# Sequential replacements in a nanobody against nucleoside 2-deoxyribosyltransferase

The target is nucleoside 2-deoxyribosyltransferase, and the binder is a nanobody numbered sequentially along its chain.

Target sequence: MQKKIYIAGQFEYADDISSKMRELEKRGFLITHDWTKFESYQDDCVKMGKSAELDIDGVKNAEILICVMTDGEYEYRGTFTEIGCALGLGKKIIIINNNNNRESFCMTNCFYHHPAIIHVDSWEECLKLPCIFK

Starting binder sequence: DVQLVESGGGVVQPGGSLRLSCVASGYTSGKYAVGWYRQAPGKEREKVAHISTYDSIYYADSAKGRFTISRDESKNTVYLQMNSLRPEDTAAYYCRAIFSRYRQFYWGQGTLVTVSS

Folding the sequences together gives this model.
Amino acid sequence: MQKKIYIAGQFEYADDISSKMRELEKRGFLITHDWTKFESYQDDCVKMGKSAELDIDGVKNAEILICVMTDGEYEYRGTFTEIGCALGLGKKIIIINNNNNRESFCMTNCFYHHPAIIHVDSWEECLKLPCIFK
Amino acid sequence: DVQLVESGGGVVQPGGSLRLSCVASGYTSGKYAVGWYRQAPGKEREKVAHISTYDSIYYADSAKGRFTISRDESKNTVYLQMNSLRPEDTAAYYCRAIFSRYRQFYWGQGTLVTVSS
């Protein structure tokens, strides 16, 4: 059975996240939604709403939510919304934050510290997790 | 519309320094992120430095300790100070601005850096 993954992250790093999606696909995983290929919003609320639908459907269809928190000073408002969805659905959640040294702004969000979340310091460590390898 | 113009490239001897500038003009709404990339002939484009919308800074391993990225908001300019230059730093250097609010990004046209005797 092909494991289904949603990768959350910041649009600023969409190219890096797209590369991670391609790597997982080569390893036999299914990416449930590739948000890195969206068109510009330009403050179009209809486009924003459609994006939110697709993102949430991606989370719902995934077995594992991987959150790439490249810039620890970003708020990750969308990512934490997706984390809340995944927590409510009982999905496995991994946060990758190379700034897990307690000074990152993203760590000030209480959902970051939810006890069900698996924390790793790097993409390489994420790939070594039993839920990724089995 | 946003336009990016790089400048500051040129020919320099090994061990020398250059400061690249990336000036953004046109409509800008708030802070944006800037990455510096380089592409040597026959090689893939690689990111060398990045300053995020929130002023978090990253360097590639090949650039750490030698390159410094900085921002002057009053001039809408991001700089790449390149010290202790080596022949392998020879490449076309591009800046890329990322406007996350609009899910848009822009590339500059590049500035050539040549490190040779």

All structures and binding effects reported here are computed by a model; none is measured.

## 1. T53→S / F105→Q

T53→S/F105→Q is predicted to render the binder more potent at binding the target, and this mutant becomes the current lead. Binder residue 53 lies in CDR2, where T53 makes a backbone H-bond and a side-chain H-bond to target E12; S53 keeps both. In CDR3, F105 has no steady contact, while Q105 lightly touches target F38. Elsewhere, binder Y102 gains an H-bond to target D43, but H50 loses its H-bond to E12 and Q104 its packing on S40. Serine probably works at 53 because it retains the hydroxyl, though the gain cannot be assigned to either replacement.

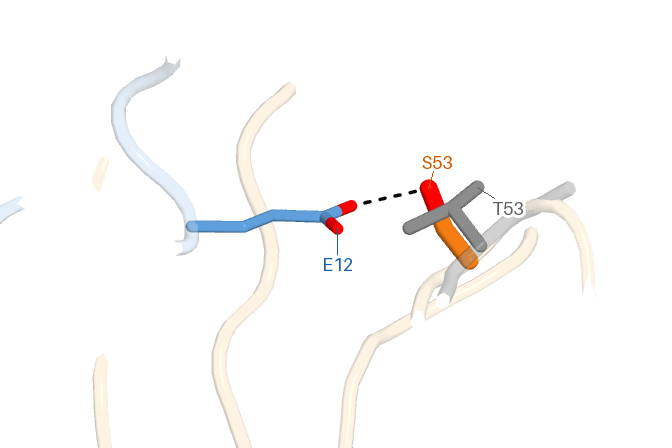
Close-up of T53→S with target residue E12; the old side chain is gray, the new one orange and the target blue. Here and below, any dashes link polar atoms that lie close in one sampled model; the text goes by what most predictions agree on, which may be fewer bonds.

## 2. S100→K / Y102→R

The comment attached to S100→K/Y102→R is that it seems, by prediction, to hurt binding, so the current lead stays. Both positions are in CDR3. S100 only grazes target F11 and E12. Y102 does far more: its backbone H-bonds to S40 and to the backbone of Y41, while its side chain packs on Q42, D43 and M48 and H-bonds to D43. The model does not place the mutant reliably, so its new contacts are unknown. Added positive charge near acidic E12 and D43 might look attractive, but it is evidently not sufficient here; loss of the tyrosine ring is one possible reason.

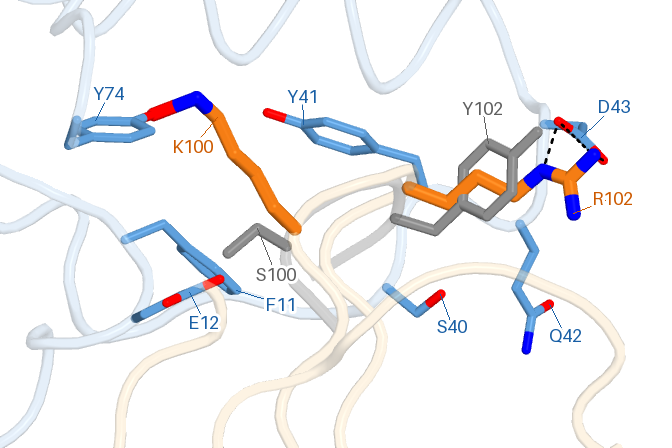
Close-up of S100→K/Y102→R with target residues F11, E12, S40, Y41, Q42, D43 and Y74.

## 3. Y58→E / Q104→T

In simulations of the complex, the Y58→E/Q104→T mutant is predicted to bind more favorably than the current lead, and it replaces it. Y58, in CDR2, lightly touches target Y13; E58 packs on Y13 but sits near the like charge of D16. In CDR3, Q104 brushes F11 and S40, whereas T104 packs on S40. Binder I98 gains packing on F38. Against this, Y37 loses an H-bond to D15, K47 loses a salt bridge with D15, and R103 no longer packs on F38. These mixed changes do not clearly explain the improvement, nor do they separate the two replacements.

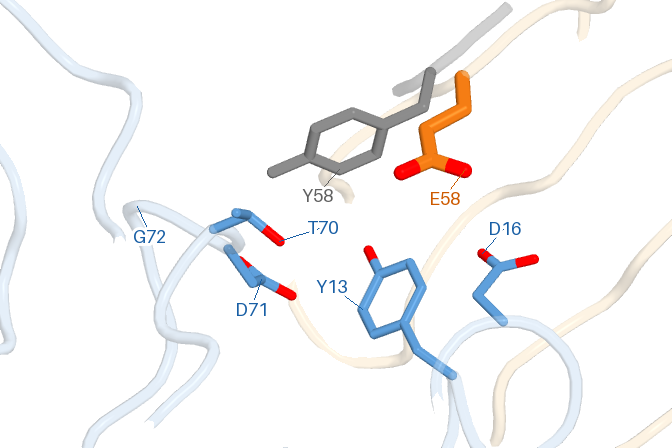
Close-up of Y58→E with target residues Y13, D16, T70, D71 and G72.

## 4. S100→P / R103→I

What S100→P/R103→I produces, where the target is concerned, is much weaker predicted binding, and the current lead is kept. In CDR3, S100 packs on target F11, while P100 makes only slight contact with E12. R103 packs on F11 and Y41, and its side chain H-bonds to Y41 and to the backbone of W35; I103 retains only the packing on F11. Y37 and K47 regain their polar contacts with D15, yet I98 loses F38. The likeliest reason for the drop is that isoleucine's apolar side chain cannot replace arginine's H-bonds, although P100 may contribute.

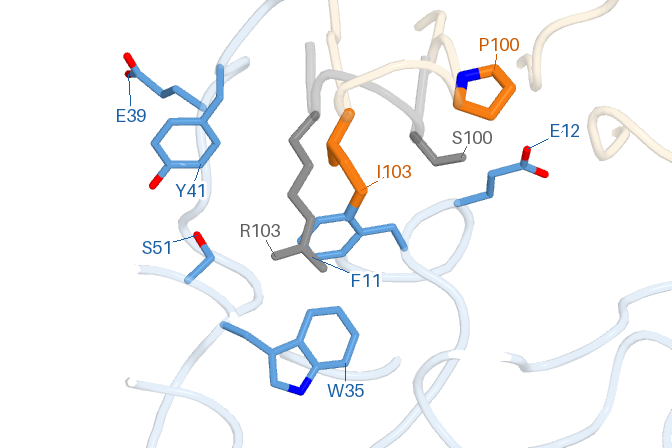
Close-up of S100→P/R103→I with target residues F11, E12, W35, E39, Y41 and S51.

## 5. S100→A

Flagging S100→A: the prediction is probably tighter binding than the current lead, and the mutant takes over that role. This single replacement in CDR3 leaves the listed contact unchanged, since S100 and A100 both pack on target F11. Alanine is similar in size but lacks the polar hydroxyl, which may suit a site facing an aromatic ring. Because nothing else is replaced, the predicted gain belongs to this position.

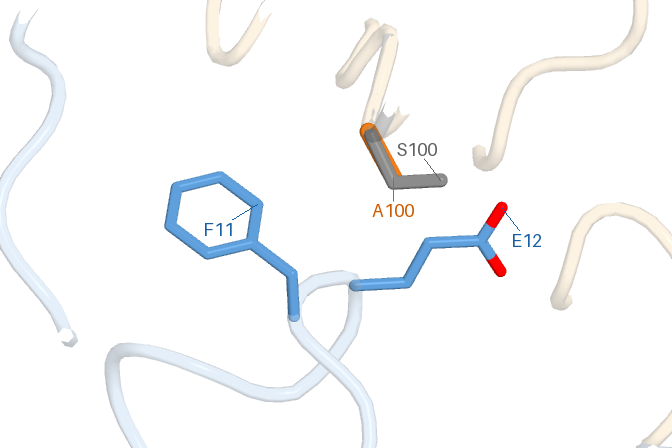
Close-up of S100→A with target residues F11 and E12.

## 6. S29→P

S29→P is predicted to render the binder neither more nor less potent at binding the target, and it is not carried forward. Residue 29 is in CDR1, and neither the serine nor the proline has a steady contact with the target. A near-neutral result is therefore unsurprising: the replacement alters a side chain that takes no visible part in the interface.

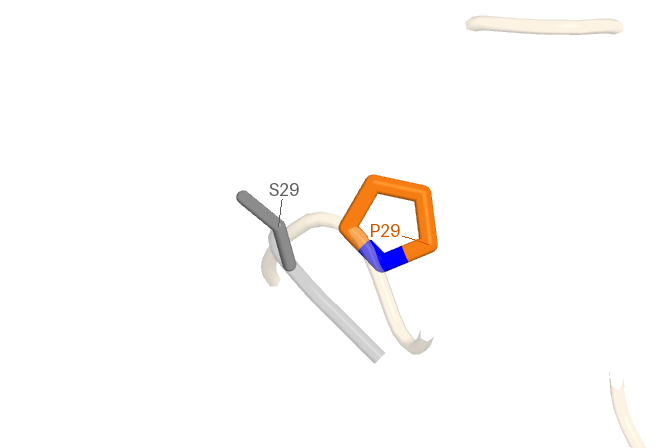
Close-up of S29→P, with no target residue close enough to be drawn.

## 7. Y54→V / R101→E

The comment attached to Y54→V/R101→E is that it seems, by prediction, to help binding, and the mutant becomes the current lead. In CDR2, Y54 packs on target E73 and Y74, and the smaller V54 still packs on both. In CDR3, R101 and E101 alike only skim Y41. Around them, binder Y102 gains packing on Q42 but loses D43, and S52 loses its packing on Y13. A compact apolar side chain seems adequate beside E73 and Y74, but the contacts do not show which replacement brings the benefit.

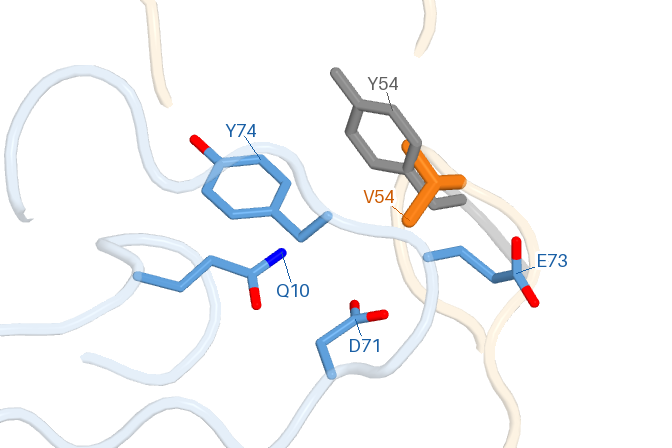
Close-up of Y54→V with target residues Q10, D71, E73 and Y74.

## 8. S29→P / G30→E

In simulations of the complex, the S29→P/G30→E mutant is predicted to bind more favorably than the current lead, and it is carried forward. Both residues sit in CDR1, and none of the old or new side chains steadily contacts the target. S29→P alone made about no difference in an earlier background, so G30→E, or the pair acting together, is the more likely source of the gain. The contacts offer no explanation for it.

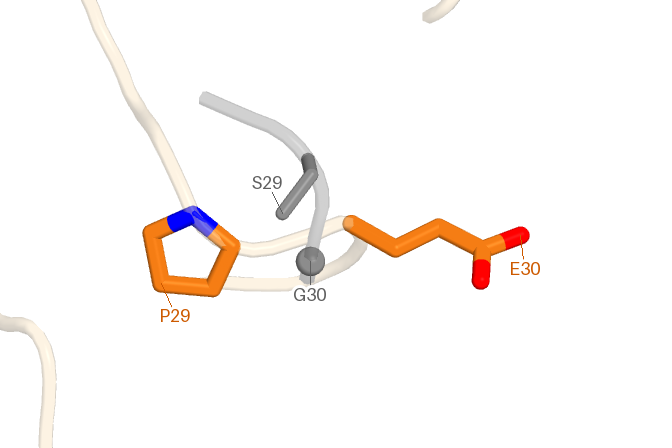
Close-up of S29→P/G30→E, with no target residue close enough to be drawn.

## 9. V54→T / Y102→D

What V54→T/Y102→D produces, where the target is concerned, is much weaker predicted binding, so the current lead remains. In CDR2, T54 keeps the packing of V54 on target E73 and Y74 and adds an H-bond to D71. In CDR3, D102 retains the backbone pairing with Y41 and the packing on Q42. It also packs on Y41, and gains H-bonds to S40 and to the backbones of Q42 and D43. More H-bonds thus accompany a worse result. One plausible cost is repulsion, as D102 places a negative charge close to target D43.

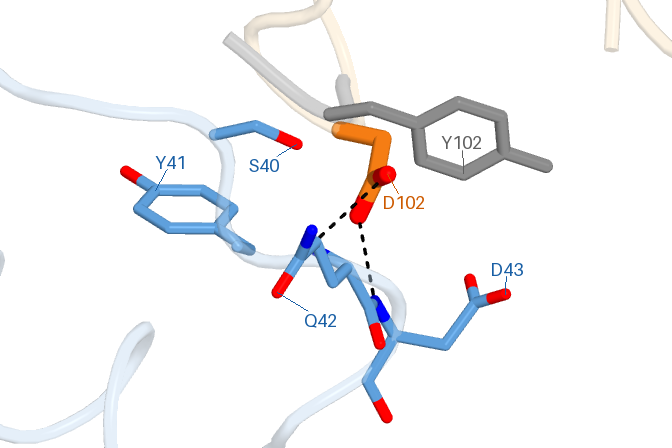
Close-up of Y102→D with target residues S40, Y41, Q42 and D43.

## 10. S56→L / E101→L

Flagging S56→L/E101→L: the prediction is probably far looser binding than the current lead, which is retained. S56, in CDR2, H-bonds to target D71. E101, in CDR3, has only marginal contact with Y41. The mutant's placement is too uncertain for its contacts to be read. Leucine has no polar group with which to replace the serine's H-bond to D71, a likely part of the loss, but the effect of E101→L is not isolated.

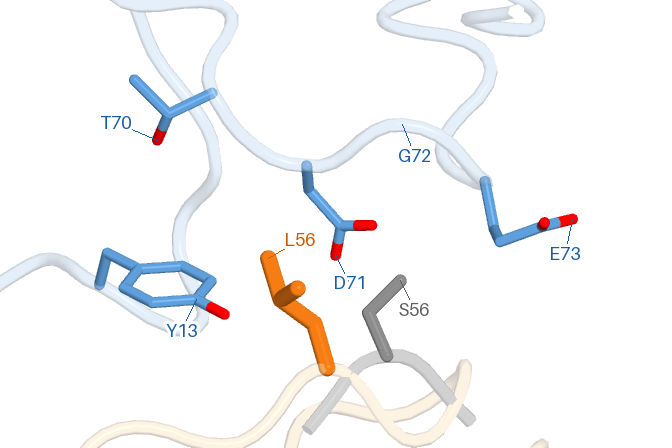
Close-up of S56→L with target residues Y13, T70, D71, G72 and E73.

## 11. A33→H / V54→W

A33→H/V54→W is predicted to render the binder much less potent at binding the target, and the current lead stands. A33, in CDR1, packs on target E12; V54, in CDR2, packs on E73 and Y74. With both replaced, the model finds no dependable arrangement of the complex. Both new side chains are much larger, and crowding is a reasonable suspicion. Tyrosine was tolerated at 54 in the starting binder, however, so an aromatic ring there is not excluded in itself.

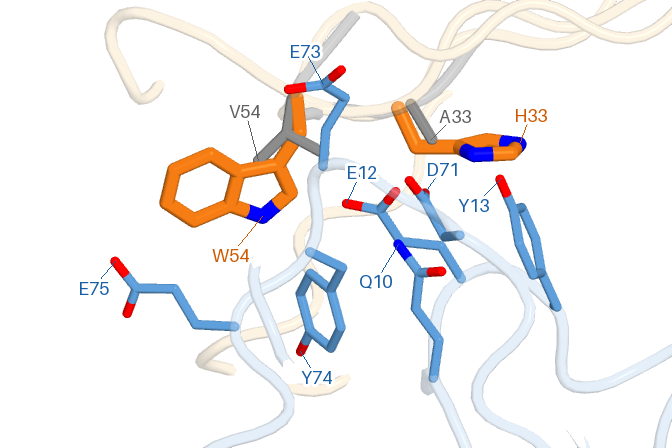
Close-up of A33→H/V54→W with target residues Q10, E12, Y13, D71, E73, Y74 and E75.

## 12. S52→L / S53→Y

The comment attached to S52→L/S53→Y is that it seems, by prediction, to hurt binding badly, and the current lead is unchanged. These neighbors in CDR2 both make polar contacts: S52 H-bonds to target D71, and S53 H-bonds to E12 through both backbone and side chain. No trustworthy contacts are available for the mutant. Leucine cannot supply an H-bond at 52, and tyrosine is far bulkier than serine at 53; either could be responsible.

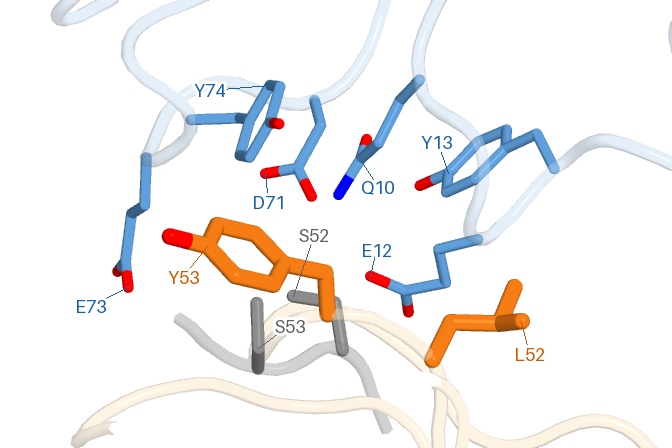
Close-up of S52→L/S53→Y with target residues Q10, E12, Y13, D71, E73 and Y74.

## 13. R96→I

In simulations of the complex, the R96→I mutant is predicted to bind far less favorably than the current lead, which is kept. R96, in CDR3, forms a salt bridge with target D15, whereas I96 has no steady contact. Some contacts appear elsewhere: Y37 H-bonds to D15, the backbone of Y102 H-bonds to S40, and R103 packs on F38, while I98 loses F38. These do not compensate. The simplest inference is that uncharged isoleucine leaves D15 without its ionic partner.

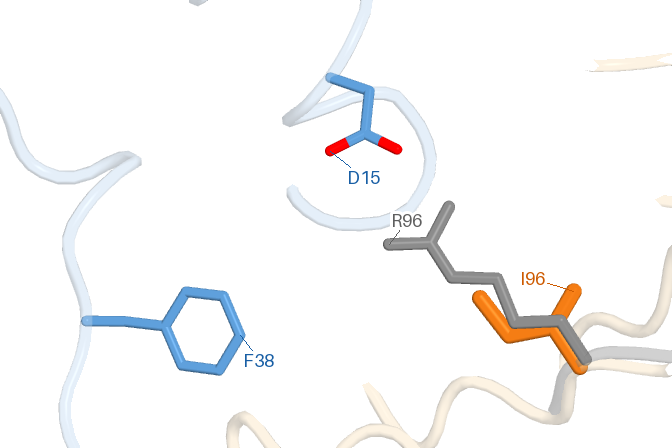
Close-up of R96→I with target residues D15 and F38.

## 14. S53→G / I98→V

What S53→G/I98→V produces, where the target is concerned, is much weaker predicted binding, and it is not adopted. In CDR2, G53 keeps the backbone H-bond to target E12 but loses the side-chain one. In CDR3, V98 packs on F11, E12 and F38 just as I98 does. The missing serine hydroxyl is the clearest change and may matter, but valine's smaller apolar surface could also contribute.

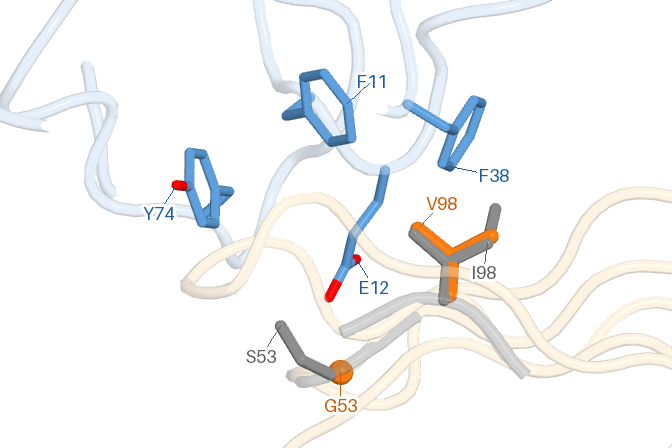
Close-up of S53→G/I98→V with target residues F11, E12, F38 and Y74.

## 15. D55→G

Flagging D55→G: the prediction is probably indistinguishable from the current lead, which stays in place. D55 lies in CDR2 but has no steady contact with the target, and neither does G55. Removing its charged side chain therefore takes nothing visible from the interface, in keeping with the flat result.

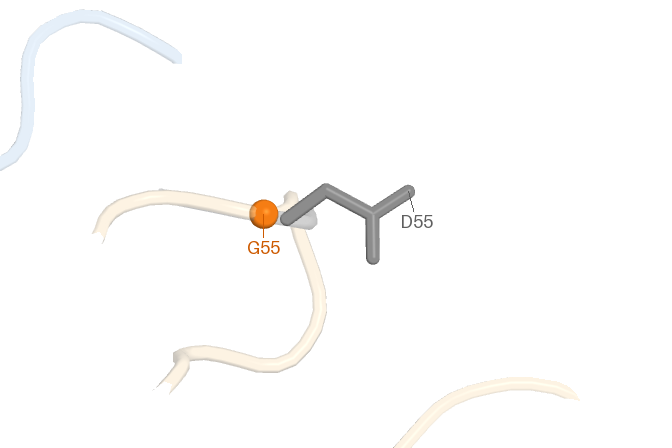
Close-up of D55→G, with no target residue close enough to be drawn.

## 16. S52→K

S52→K is predicted to render the binder much less potent at binding the target, and the current lead is retained. In CDR2, S52 H-bonds to target D71. Lysine's positive charge might be expected to suit that aspartate, yet the model cannot settle on a pose for the mutant. The long side chain may simply be too large for a site that serine fills. As a single replacement, this mutant ties the loss to position 52.

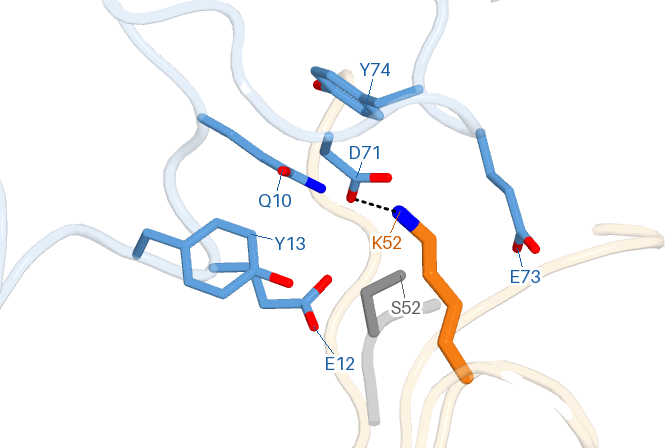
Close-up of S52→K with target residues Q10, E12, Y13, D71, E73 and Y74.

## 17. A100→F / R103→K

The comment attached to A100→F/R103→K is that it seems, by prediction, to hurt binding severely, so the current lead is again kept. In CDR3, A100 packs on target F11, while R103 packs on F11 and Y41 and H-bonds to Y41. The mutant's own contacts cannot be determined with confidence. Phenylalanine is much bulkier than alanine, and lysine preserves arginine's charge but not its broader polar group; the two effects remain unseparated.

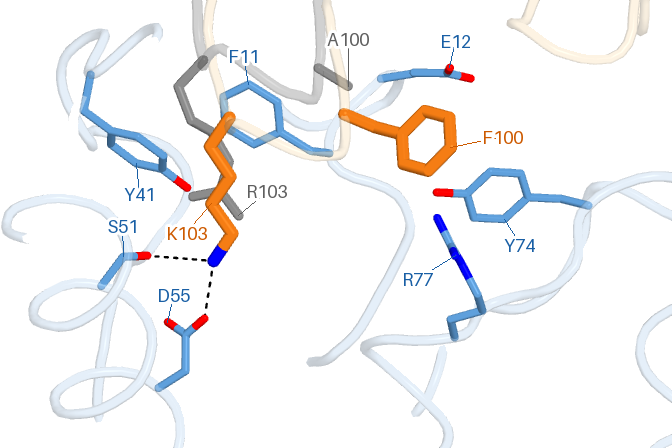
Close-up of A100→F/R103→K with target residues F11, E12, Y41, S51, D55, Y74 and R77.

## Final binder and what the target favors

The overall best is the S29→P/G30→E mutant from section 8, which also carries all the replacements adopted before it. It is predicted to bind far better than the starting binder.

Final binder sequence: DVQLVESGGGVVQPGGSLRLSCVASGYTPEKYAVGWYRQAPGKEREKVAHISSVDSIEYADSAKGRFTISRDESKNTVYLQMNSLRPEDTAAYYCRAIFAEYRTQYWGQGTLVTVSS

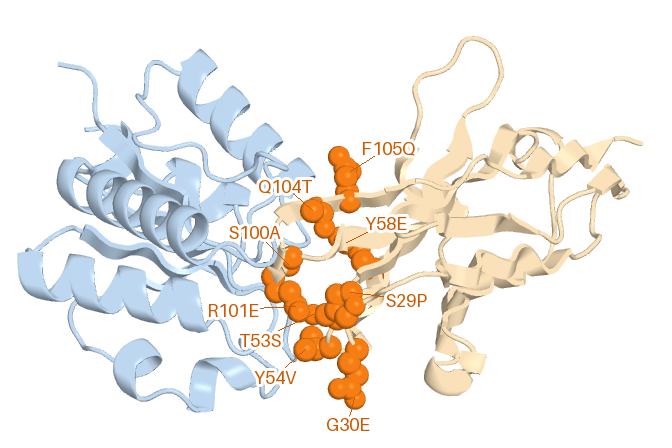
The whole final complex, with the target pale blue, the binder pale orange and the side chains that differ from the start shown as orange spheres.

The predictions favor a binder that meets this target's acidic residues with precise polar contacts and its aromatic residues with compact packing. The firmest lessons come from single replacements. Position 96 favors arginine, which pairs with target D15; isoleucine is strongly disfavored. Position 52 favors a small serine H-bonded to D71, and lysine fails there despite its charge. Position 100 favors alanine against F11 over serine.

Other preferences are more tentative because replacements came together. Position 53 appears to want a small hydroxyl side chain near E12, and position 56 a serine near D71. Arginine looks best at 103, where it contacts F11 and Y41. Tyrosine looks best at 102, beside Y41 and Q42; a negative charge there, near D43, is a particular risk. At 54, valine serves well against E73 and Y74, and at 33 alanine fits beside E12, while the pair of larger rings tried at these positions fares badly. I98 is best left alone until valine is tested by itself.

Away from direct contact, positions 29 and 55 tolerate the single replacements tried, while the gain accompanying E30 shows that a contact list does not capture everything. Overall, the predictions advise against bulk in the serine-rich CDR2 contacts, and against assuming that extra charge or extra H-bonds will improve binding.